The target is a DUF721 domain-containing protein from the Patescibacteria group, and the sequence used here may be only one domain of it.

Target sequence: MSLEPIRRFLPRAIQTAGIAEQVTAARVLFEAKQSLVRLWGEEKAAYVEMVSFAEGTLKIASRAGAALQELKMQTVRFQNDVNRVLGGKVVKKILLVNK

The site lies mostly on helices, with a loop at Gly41 and another around Arg63 and Ala64. It mixes charge with small greasy patches. Glu42, Glu43 and Glu70 are acidic, Arg38, Lys44, Arg63 and Arg77 are basic, and Tyr47, Ala64, Ala66 and Ala67 offer surfaces to pack against. The binder is an antibody Fv. Its residues carry the prefix H: (heavy chain) or L: (light chain), and target residues are called the target's. Numbering is sequential along each chain.

Starting binder, heavy then light chain: VH: EVQLQQSGAELVRPGASVKLSCTASGFTFTFYDLHWVKQRPEQGLEWIGRIFPGLGDTRYAPKFQDKATITADTSSNTAYLQLSSLTSEDTAVYYCTRPLSFFSGPLGYWGQGTTLTVSS VL: DIQMTQTTSSLSASLGDRVTISCRASQDIYKNLNWYQQKPDGTVKLLIYYANKLHSGVPSRFSGSGSGTDYSLTISNLEQEDIATYFCQQTYKSPWTFGGGTKVEIK

The two are predicted to dock like this:
């Protein structure tokens, strides 16, 4: 077994996982916010902060418990809309936190 | 069942102030916005603003920024609309209304309206 | 501010008619468009939300359509109780704004 095939796959796999998450983190946060604005309007989107994206997990925070509760109940709808815009299953999990 | 009970009709003079009330029942008061909407005779609906009682924050349409003050009392489940420096332009029916959900903007529940008449 | 325009302020129709009411937004509102019915006694009810979703308890003869800036409300079979004024509303950007209303009357 040659090291050449393993090195070729390994750099691509690492680049996809690491670079894609770093390169697309800003894009994921922006598109997630825009998705929320499209679905529920600008005013309500302002109650929610898109905190970070890493390893398929989108972290979202709010001071409004009602916002977190409703987003928790509608996670599938929201996640599907974000992923539709991103063109694939980029967001795999949503983590909701109080701030 | 969700109910929004508004205070009774008001007849006031120009230059005065008035405070209209909207008492909520059948839902968790701190989980939803309460909105106020103005309708002058033979005219459309105008959004005044809203309060989120859970945090106490408000939003106003720019037209009403210096005219209206929206407050809420979570101990009585009551929202208030105060209108200042009243003129004939303030003669209208005022509705309080609640959206279907926190995120959702559709106003699914409406009070019966309060008629305000500003007359000399 | 986003202007909501209902070009037809009043229309007359016969019982059983198909009635269509138009609403145009001054910019894309991404289907954040609601329809309300106001009866002559002042009672206001939500009919349609998110452009085409029927609110609970609203008769199926009411339907909504549209996207972008152009939206419509259709009553497929006009009934006496549908005599009212119909308002569209956007909830995409503050301030929330309503159309001027379309009054539906019987010929």
């Amino acid at each position: 077994m040659s090291l050449e095939p393993i090195r070729r796959f390994l750099p691509r796999a690492i680049q996809t996982a690491g670079i894609a998450e770093q390169v697309t983190a800003a894009r994921v946060l922006f598109e997630a916010k825009q998705s929320l604005v499209r679905l529920w309007g600008e005013e309500k989107a302002a109650y929610v902060e898109m905190v970070s994206f890493a390893e398929g997990t989108l972290k979202i925070a709010s001071r409004a418990g009602a916002a977190l509760q409703e987003l928790k109940m509608q996670t599938v709808r929201f996640q599907n809309d974000v992923n539709r815009v991103l063109g694939g299953k980029v967001v795999k999990k949503i983590l909701l936190v109080n701030k | 069942e969700v109910q929004l009970q508004q205070s009774g009709a008001e007849l006031v003079r120009p230059g005065a102030s008035v405070k209209l009330s909207c008492t909520a029942s059948g839902f968790t008061f701190t989980f939803y916005d309460l909105h106020w909407v103005k309708q002058r005779p033979e005219q459309g609906l105008e959004w005044i603003g809203r309060i989120f009682p859970g945090l106490g924050d408000t939003r106003y349409a720019p037209k009403f920024q210096d005219k209206a003050t929206i407050t809420a009392d979570t101990s009585s489940n009551t929202a208030y609309l105060q209108l200042s420096s009243l003129t004939s332009e303030d003669t209208a029916v005022y509705y309080c209304t609640r959206p279907l959900s926190f995120f959702s903007g559709p106003l699914g529940y409406w009070g019966q309206g309060t008629t305000l008449t500003v007359s000399s | 501010d986003i202007q909501m325009t209902q070009t037809t302020s009043s229309l007359s129709a016969s019982l059983g008619d198909r009635v269509t009411i138009s609403c145009r937004a001054s910019q894309d509102i991404y289907k954040n468009l609601n329809w309300y019915q106001q009866k002559p006694d002042g009672t206001v009810k939500l009919l349609i939300y998110y452009a085409n979703k029927l609110h609970s308890g609203v008769p199926s003869r009411f339907s909504g359509s549209g996207s972008g800036t152009d939206y419509s409300l259709t009553i497929s079979n006009l009934e006496q109780e549908d005599i009212a004024t119909y308002f569209c509303q956007q909830t995409y950007k503050s301030p929330w704004t309503f159309g001027g209303g379309t009054k539906v009357e019987i010929k």

Structures and outcomes alike are computed, not measured: each verdict reflects how a structure prediction model rates that mutant's interface. Whether any of these designs really binds is unknown. Each mutant is compared with the incumbent, the best design so far, which at first is the starting binder.

What happens if H:L55S and L:Y92F are made together? H:Leu55, in CDR-H2, packs against the target's Arg63. L:Tyr92, in CDR-L3, lies on Val37, and its backbone pairs with the backbone of Glu42. The double mutant is predicted to destabilize the complex, so the incumbent stays. The model no longer settles on a placement, leaving no new contacts to read. Serine is perhaps too small and polar to replace leucine's packing, but the pair cannot be separated.

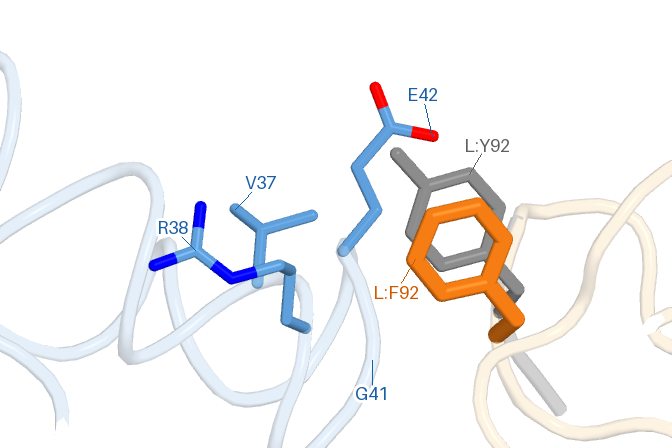
Close-up of L:Y92F, with the old side chain gray, the new one orange, and the target's Val37, Arg38, Gly41 and Glu42 blue. Throughout, dashed lines are the polar contacts of just the one model drawn; a bond that most other predictions lack is treated as absent in the text.

Can the heavy chain do without two side chains, through H:D57G and H:F103G? H:Asp57 in CDR-H2 hydrogen-bonds to Tyr47 and packs on it. H:Phe103 in CDR-H3 is buried among Trp40, Lys44, Val48, Ala67, Glu70 and Leu71. This mutant comes out behind in the prediction, and the incumbent is kept. No reliable pose remains. Glycine has no side chain to fill either place, which is probably costly, though the share of each mutation is unknown.

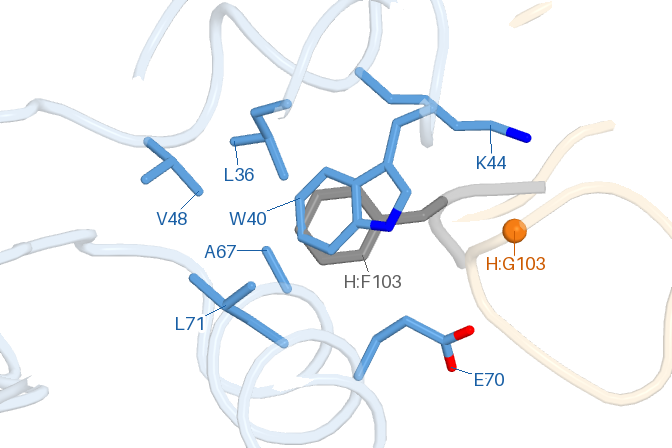
Close-up of H:F103G beside the target's Leu36, Trp40, Lys44, Val48, Ala67, Glu70 and Leu71.

Does a charge at the center of CDR-H2 matter if a light-chain aromatic changes too? The mutations are H:R50L and L:W96F. H:Arg50 forms a salt bridge with Glu43 and both hydrogen-bonds to and packs on Tyr47, while L:Trp96 in CDR-L3 only grazes Glu43. The pair is predicted to be harmless, with no real change, and it is not carried forward. H:Leu50 finds no steady partner, and three CDR-H3 hydrogen bonds to Glu70 vanish, yet L:Phe96 now packs on Glu43. That gain may offset some of the loss.

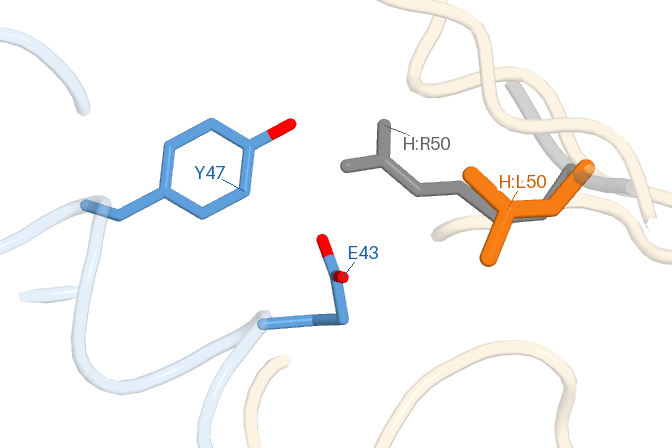
Close-up of H:R50L with the target's Glu43 and Tyr47.

How do H:D33G and L:N32W fare? H:Asp33 in CDR-H1 makes a salt bridge with Lys44, and the side chain of L:Asn32 in CDR-L1 hydrogen-bonds to the backbone of Arg38. Together these mutations are predicted to be harmful, and the incumbent stands. The model gives no dependable pose. Glycine cannot supply the negative charge that suits Lys44, and tryptophan is far bulkier than asparagine; either could be at fault.

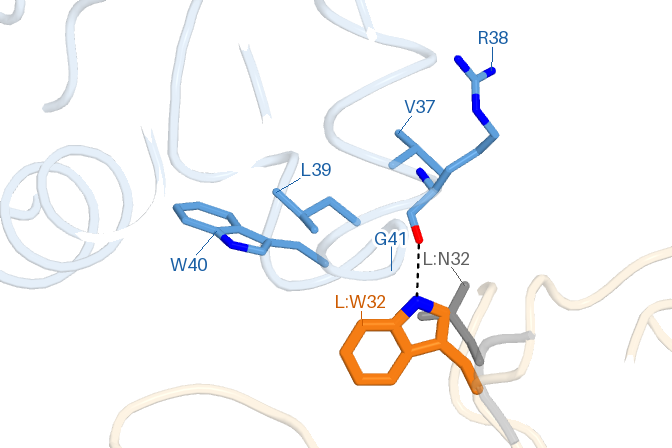
Close-up of L:N32W near the target's Val37, Arg38, Leu39, Trp40 and Gly41.

Would a smaller polar residue serve at position 57, alongside a longer one in CDR-H3? The mutant combines H:D57S and H:S104Q. H:Asp57 holds Tyr47 as before, and H:Ser104 sits at the fringe of Trp40 and Glu70. The prediction puts this mutant behind, so neither mutation is adopted. Again no trustworthy pose emerges. Serine keeps some polarity but loses the charge, and glutamine needs more room; the contacts cannot say which matters.

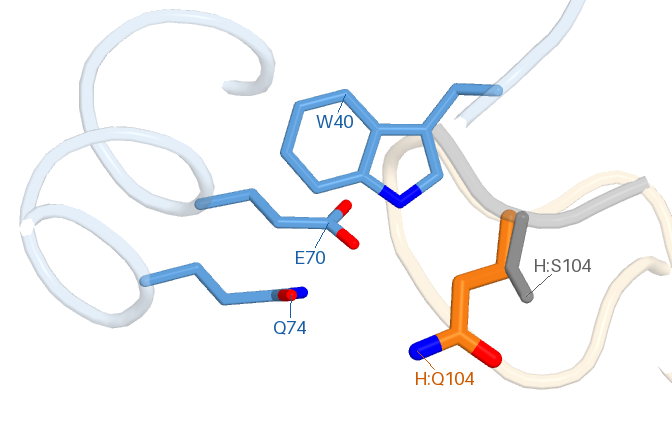
Close-up of H:S104Q, laid onto the earlier design's pose, with the target's Trp40, Glu70 and Gln74.

What does a single long, positive side chain do in CDR-H3? The mutation is H:S101K, replacing a serine that hydrogen-bonds to the acidic Glu70. It is predicted to stabilize the complex by a large margin and becomes the new incumbent. Surprisingly, H:Lys101 itself has only slight contact with Glu70. Elsewhere, H:Asp57 gains a salt bridge with Arg63 and H:Phe103 now packs on Tyr47 and Ala66, while H:Asp33 loses its salt bridge with Lys44. Positive charge near Glu70 may help, but the direct contacts do not fully explain so large a gain.

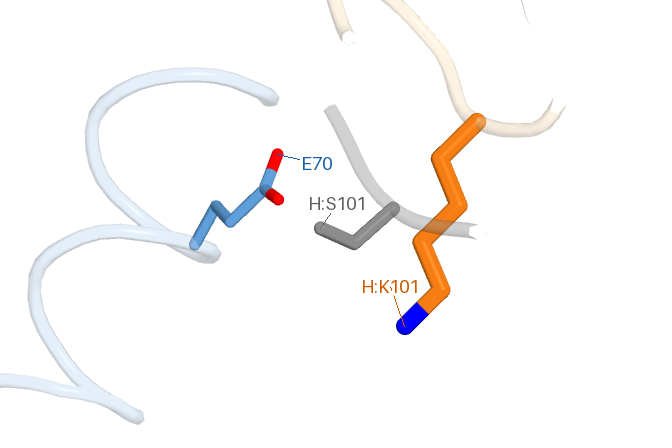
Close-up of H:S101K with the target's Glu70.

Is more surface useful at position 55 if an aromatic is given up in CDR-H3? The mutations are H:L55W, where leucine packs on Arg63, and H:F102S, where phenylalanine now packs on Ala66. The pair comes out ahead in the prediction and is carried forward. H:Trp55 spreads over Tyr47, Arg63 and Ala64, whereas H:Ser102 has no steady contact. The broad aromatic ring plausibly brings the benefit, though the two mutations were not tested apart.

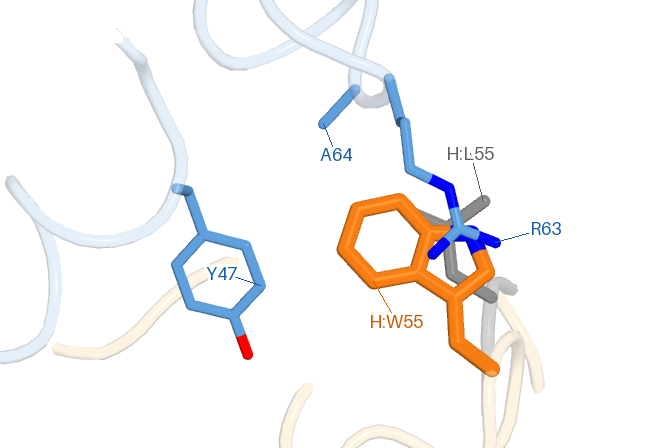
Close-up of H:L55W against the target's Tyr47, Arg63 and Ala64.

Can CDR-L3 be altered at two light contacts, with L:T91Q and L:K93V? L:Thr91 skims Trp40, Gly41 and Glu42, and L:Lys93 lies close to Val37 and Glu42. This mutant is predicted to destabilize the complex severely, and the incumbent is retained. Its pose is not dependable. Valine removes a positive charge near Glu42, one plausible cost, but the larger glutamine may be to blame instead.

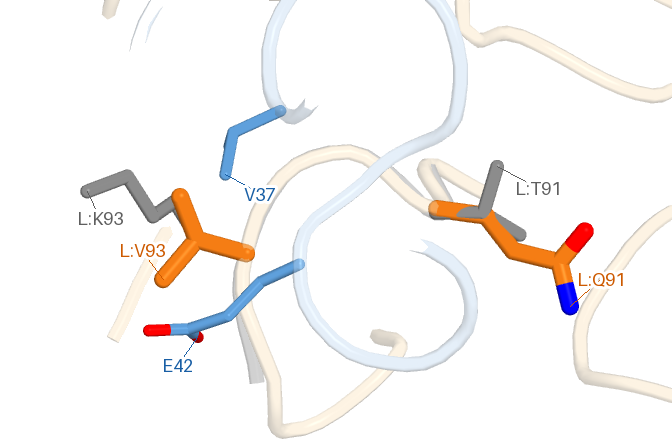
Close-up of L:T91Q and L:K93V, laid onto the earlier design's pose, with the target's Val37 and Glu42.

What if H:R50W is joined by H:F103L? H:Arg50 still bridges to Glu43 and engages Tyr47, and H:Phe103 packs on Lys44, Tyr47, Ala64, Ala66 and Ala67. Predicted binding falls sharply, and the incumbent remains. No clear placement is left to inspect. Tryptophan cannot replace arginine's charge opposite Glu43, which may contribute, but this mutant alone does not show which mutation does the damage.

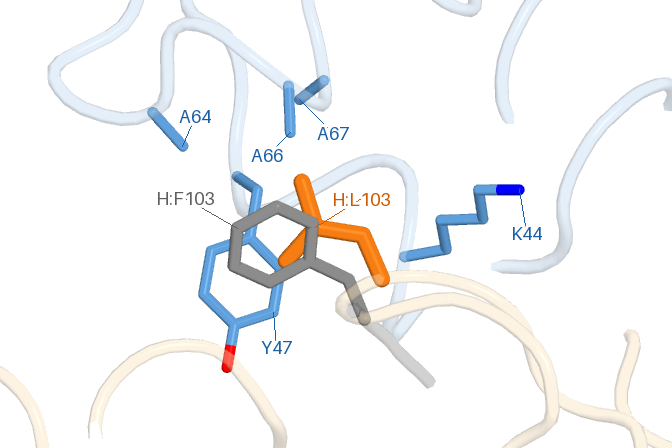
Close-up of H:F103L, laid onto the earlier design's pose, with the target's Lys44, Tyr47, Ala64, Ala66 and Ala67.

Could two polar contacts be trimmed, by H:R59T and L:N32S? H:Arg59 in CDR-H2 has a salt bridge with Glu43, and L:Asn32 still hydrogen-bonds to Arg38's backbone. The pair is predicted to be very harmful and is dropped. The contacts cannot be read with confidence. Threonine has no charge to offer Glu43, and serine is shorter than asparagine; both losses are plausible causes.

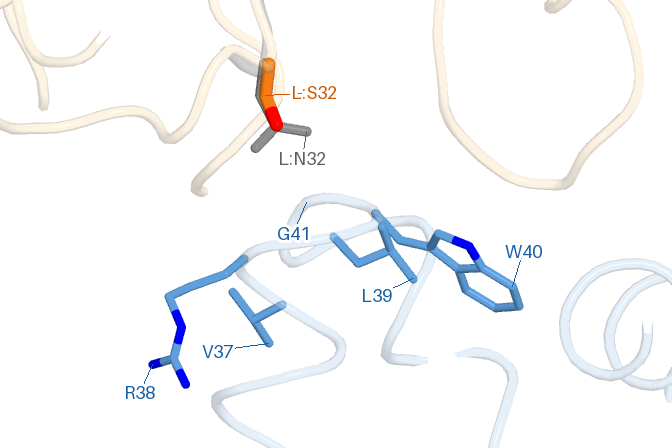
Close-up of L:N32S, laid onto the earlier design's pose, near the target's Val37, Arg38, Leu39, Trp40 and Gly41.

Do the light chain's tyrosines need to be aromatic? The mutations are L:Y30E and L:Y92K. L:Tyr30 in CDR-L1 packs on Arg38, and L:Tyr92 covers Val37 and Arg38 while its backbone pairs with Glu42. This mutant falls far behind in the prediction, and the incumbent holds. The modelled pose is lost. Removing both rings may strip the cover from Arg38, even though glutamate could in principle attract it.

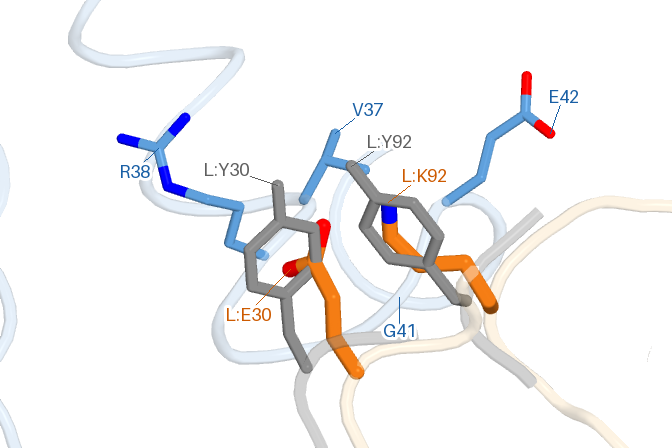
Close-up of L:Y92K and L:Y30E with the target's Val37, Arg38, Gly41 and Glu42.

How does H:F103L behave beside L:S94T? H:Phe103 has the same packing as before, and L:Ser94 in CDR-L3 hydrogen-bonds to Glu42 through its backbone and also to Glu43. The combination is predicted to be helpful and becomes the incumbent. H:Leu103 keeps Tyr47, Ala64, Ala66 and Ala67 but leaves Lys44, while L:Thr94 holds both glutamates. There are costs: H:Arg50 loses Tyr47, and H:Asp33 sits near the like-charged Glu43. Leucine probably suits the greasy alanine patch, though credit stays shared.

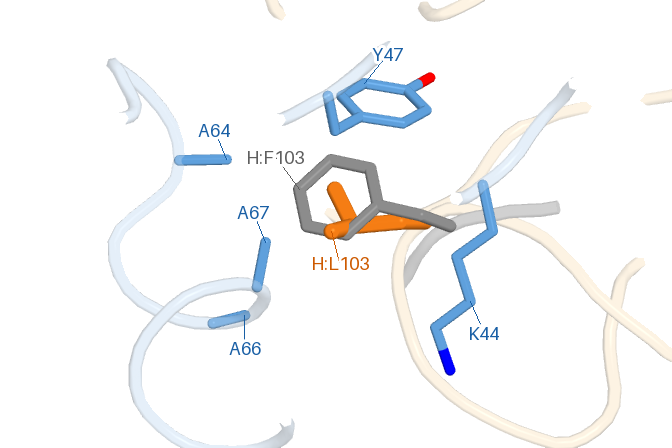
Close-up of H:F103L with the target's Lys44, Tyr47, Ala64, Ala66 and Ala67.

What does L:Y92K do alone? The tyrosine still packs on Val37 and Arg38. The mutation is predicted to destabilize the complex, and the incumbent stays. This time the pose survives: L:Lys92 keeps Val37 and the backbone pairing with Glu42 but loses Arg38. Two positive charges are poor neighbors, a likely reason for the loss.

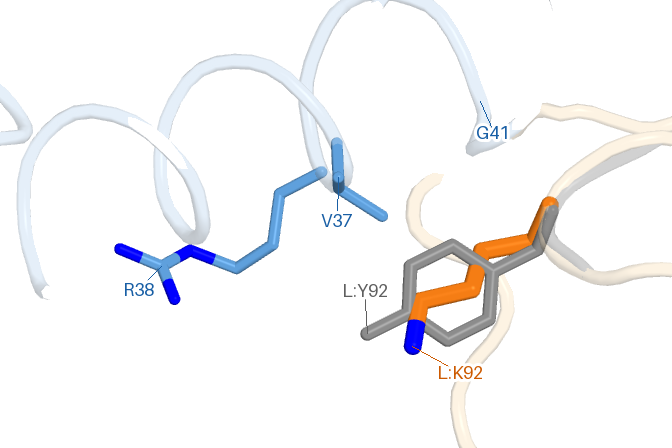
Close-up of L:Y92K with the target's Val37, Arg38 and Gly41.

Can CDR-H2 trade one ring for another feature, through H:F52Y and H:W55L? H:Phe52 packs on Tyr47, and H:Trp55 covers Tyr47, Arg63 and Ala64. The outcome is predicted to be neutral, and the incumbent is kept. H:Tyr52 adds Ala64, H:Leu55 gives up Tyr47, and H:Arg50 regains Tyr47. These gains and losses may roughly balance.

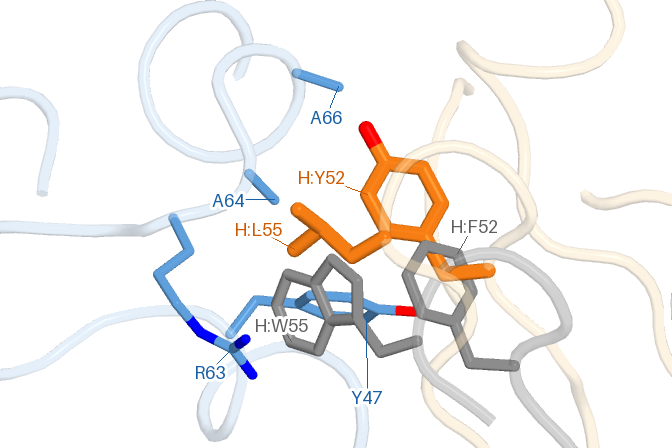
Close-up of H:W55L and H:F52Y with the target's Tyr47, Arg63, Ala64 and Ala66.

And if H:F52Y comes with L:T94S instead? H:Phe52 still packs on Tyr47, and L:Thr94 hydrogen-bonds to Glu42 and Glu43. The prediction sees essentially no difference, so the incumbent is unchanged. H:Tyr52 again reaches Ala64, and L:Ser94 retains both glutamates. H:Arg50 recovers Tyr47 but loses its salt bridge with Glu43, another apparent trade.

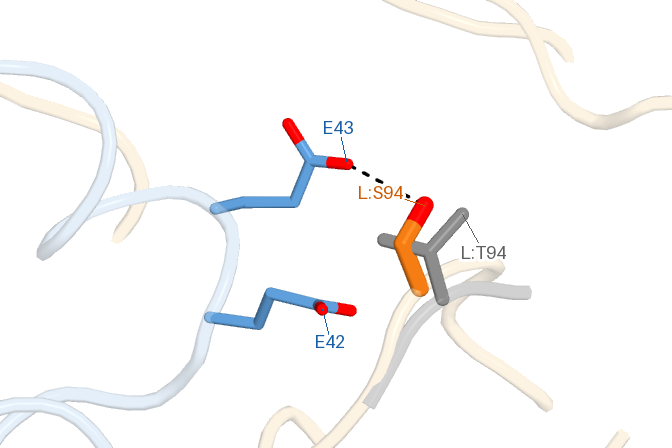
Close-up of L:T94S with the target's Glu42 and Glu43.

The overall best is therefore the mutant carrying H:L55W, H:S101K, H:F102S, H:F103L and L:S94T, predicted to be far better than the starting binder.

Final binder, heavy then light chain: VH: EVQLQQSGAELVRPGASVKLSCTASGFTFTFYDLHWVKQRPEQGLEWIGRIFPGWGDTRYAPKFQDKATITADTSSNTAYLQLSSLTSEDTAVYYCTRPLKSLSGPLGYWGQGTTLTVSS VL: DIQMTQTTSSLSASLGDRVTISCRASQDIYKNLNWYQQKPDGTVKLLIYYANKLHSGVPSRFSGSGSGTDYSLTISNLEQEDIATYFCQQTYKTPWTFGGGTKVEIK

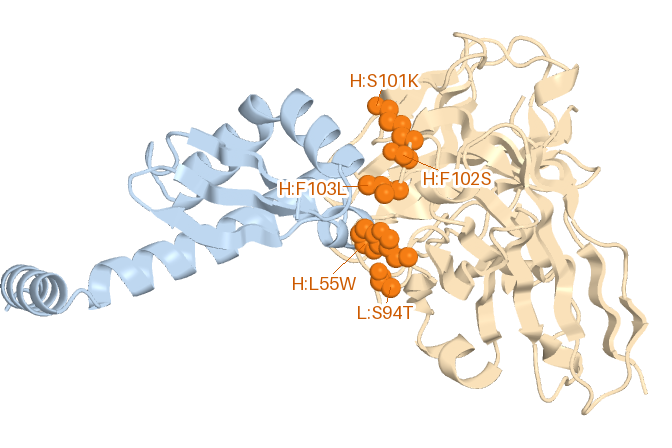
The whole final complex, with the target pale blue, the binder pale orange, and the side chains that differ from the start shown as orange spheres.

What, then, does this target want from a binder? The predictions favor greasy bulk over Tyr47 and the alanines. Position H:52 accepts phenylalanine or tyrosine, H:55 favors tryptophan or leucine over serine, and H:103 takes leucine or phenylalanine, while glycine there appears only in a losing pair. H:102 can apparently be a small serine.

Around the glutamates, positive charge fits. H:Lys101 has the clearest support, since it was tested alone, though its contacts explain little. H:Arg59 bridges to Glu42 and Glu43 in the final model and is best kept. H:Arg50 also bridges to Glu43, but leucine there was tolerated in one pair, so its charge looks useful rather than essential. Small hydroxyl residues, serine or threonine, suit L:94.

On the light chain, the predictions favor tyrosine at L:92, where lysine alone is harmful, and probably at L:30, beside Arg38. Asparagine at L:32 is the safer choice, as both replacements fell in losing pairs. The same caution covers H:Asp33, H:Asp57, H:Ser104, L:Thr91 and L:Lys93. What to avoid is placing positive charge against Arg38, or stripping side chains from the packed center.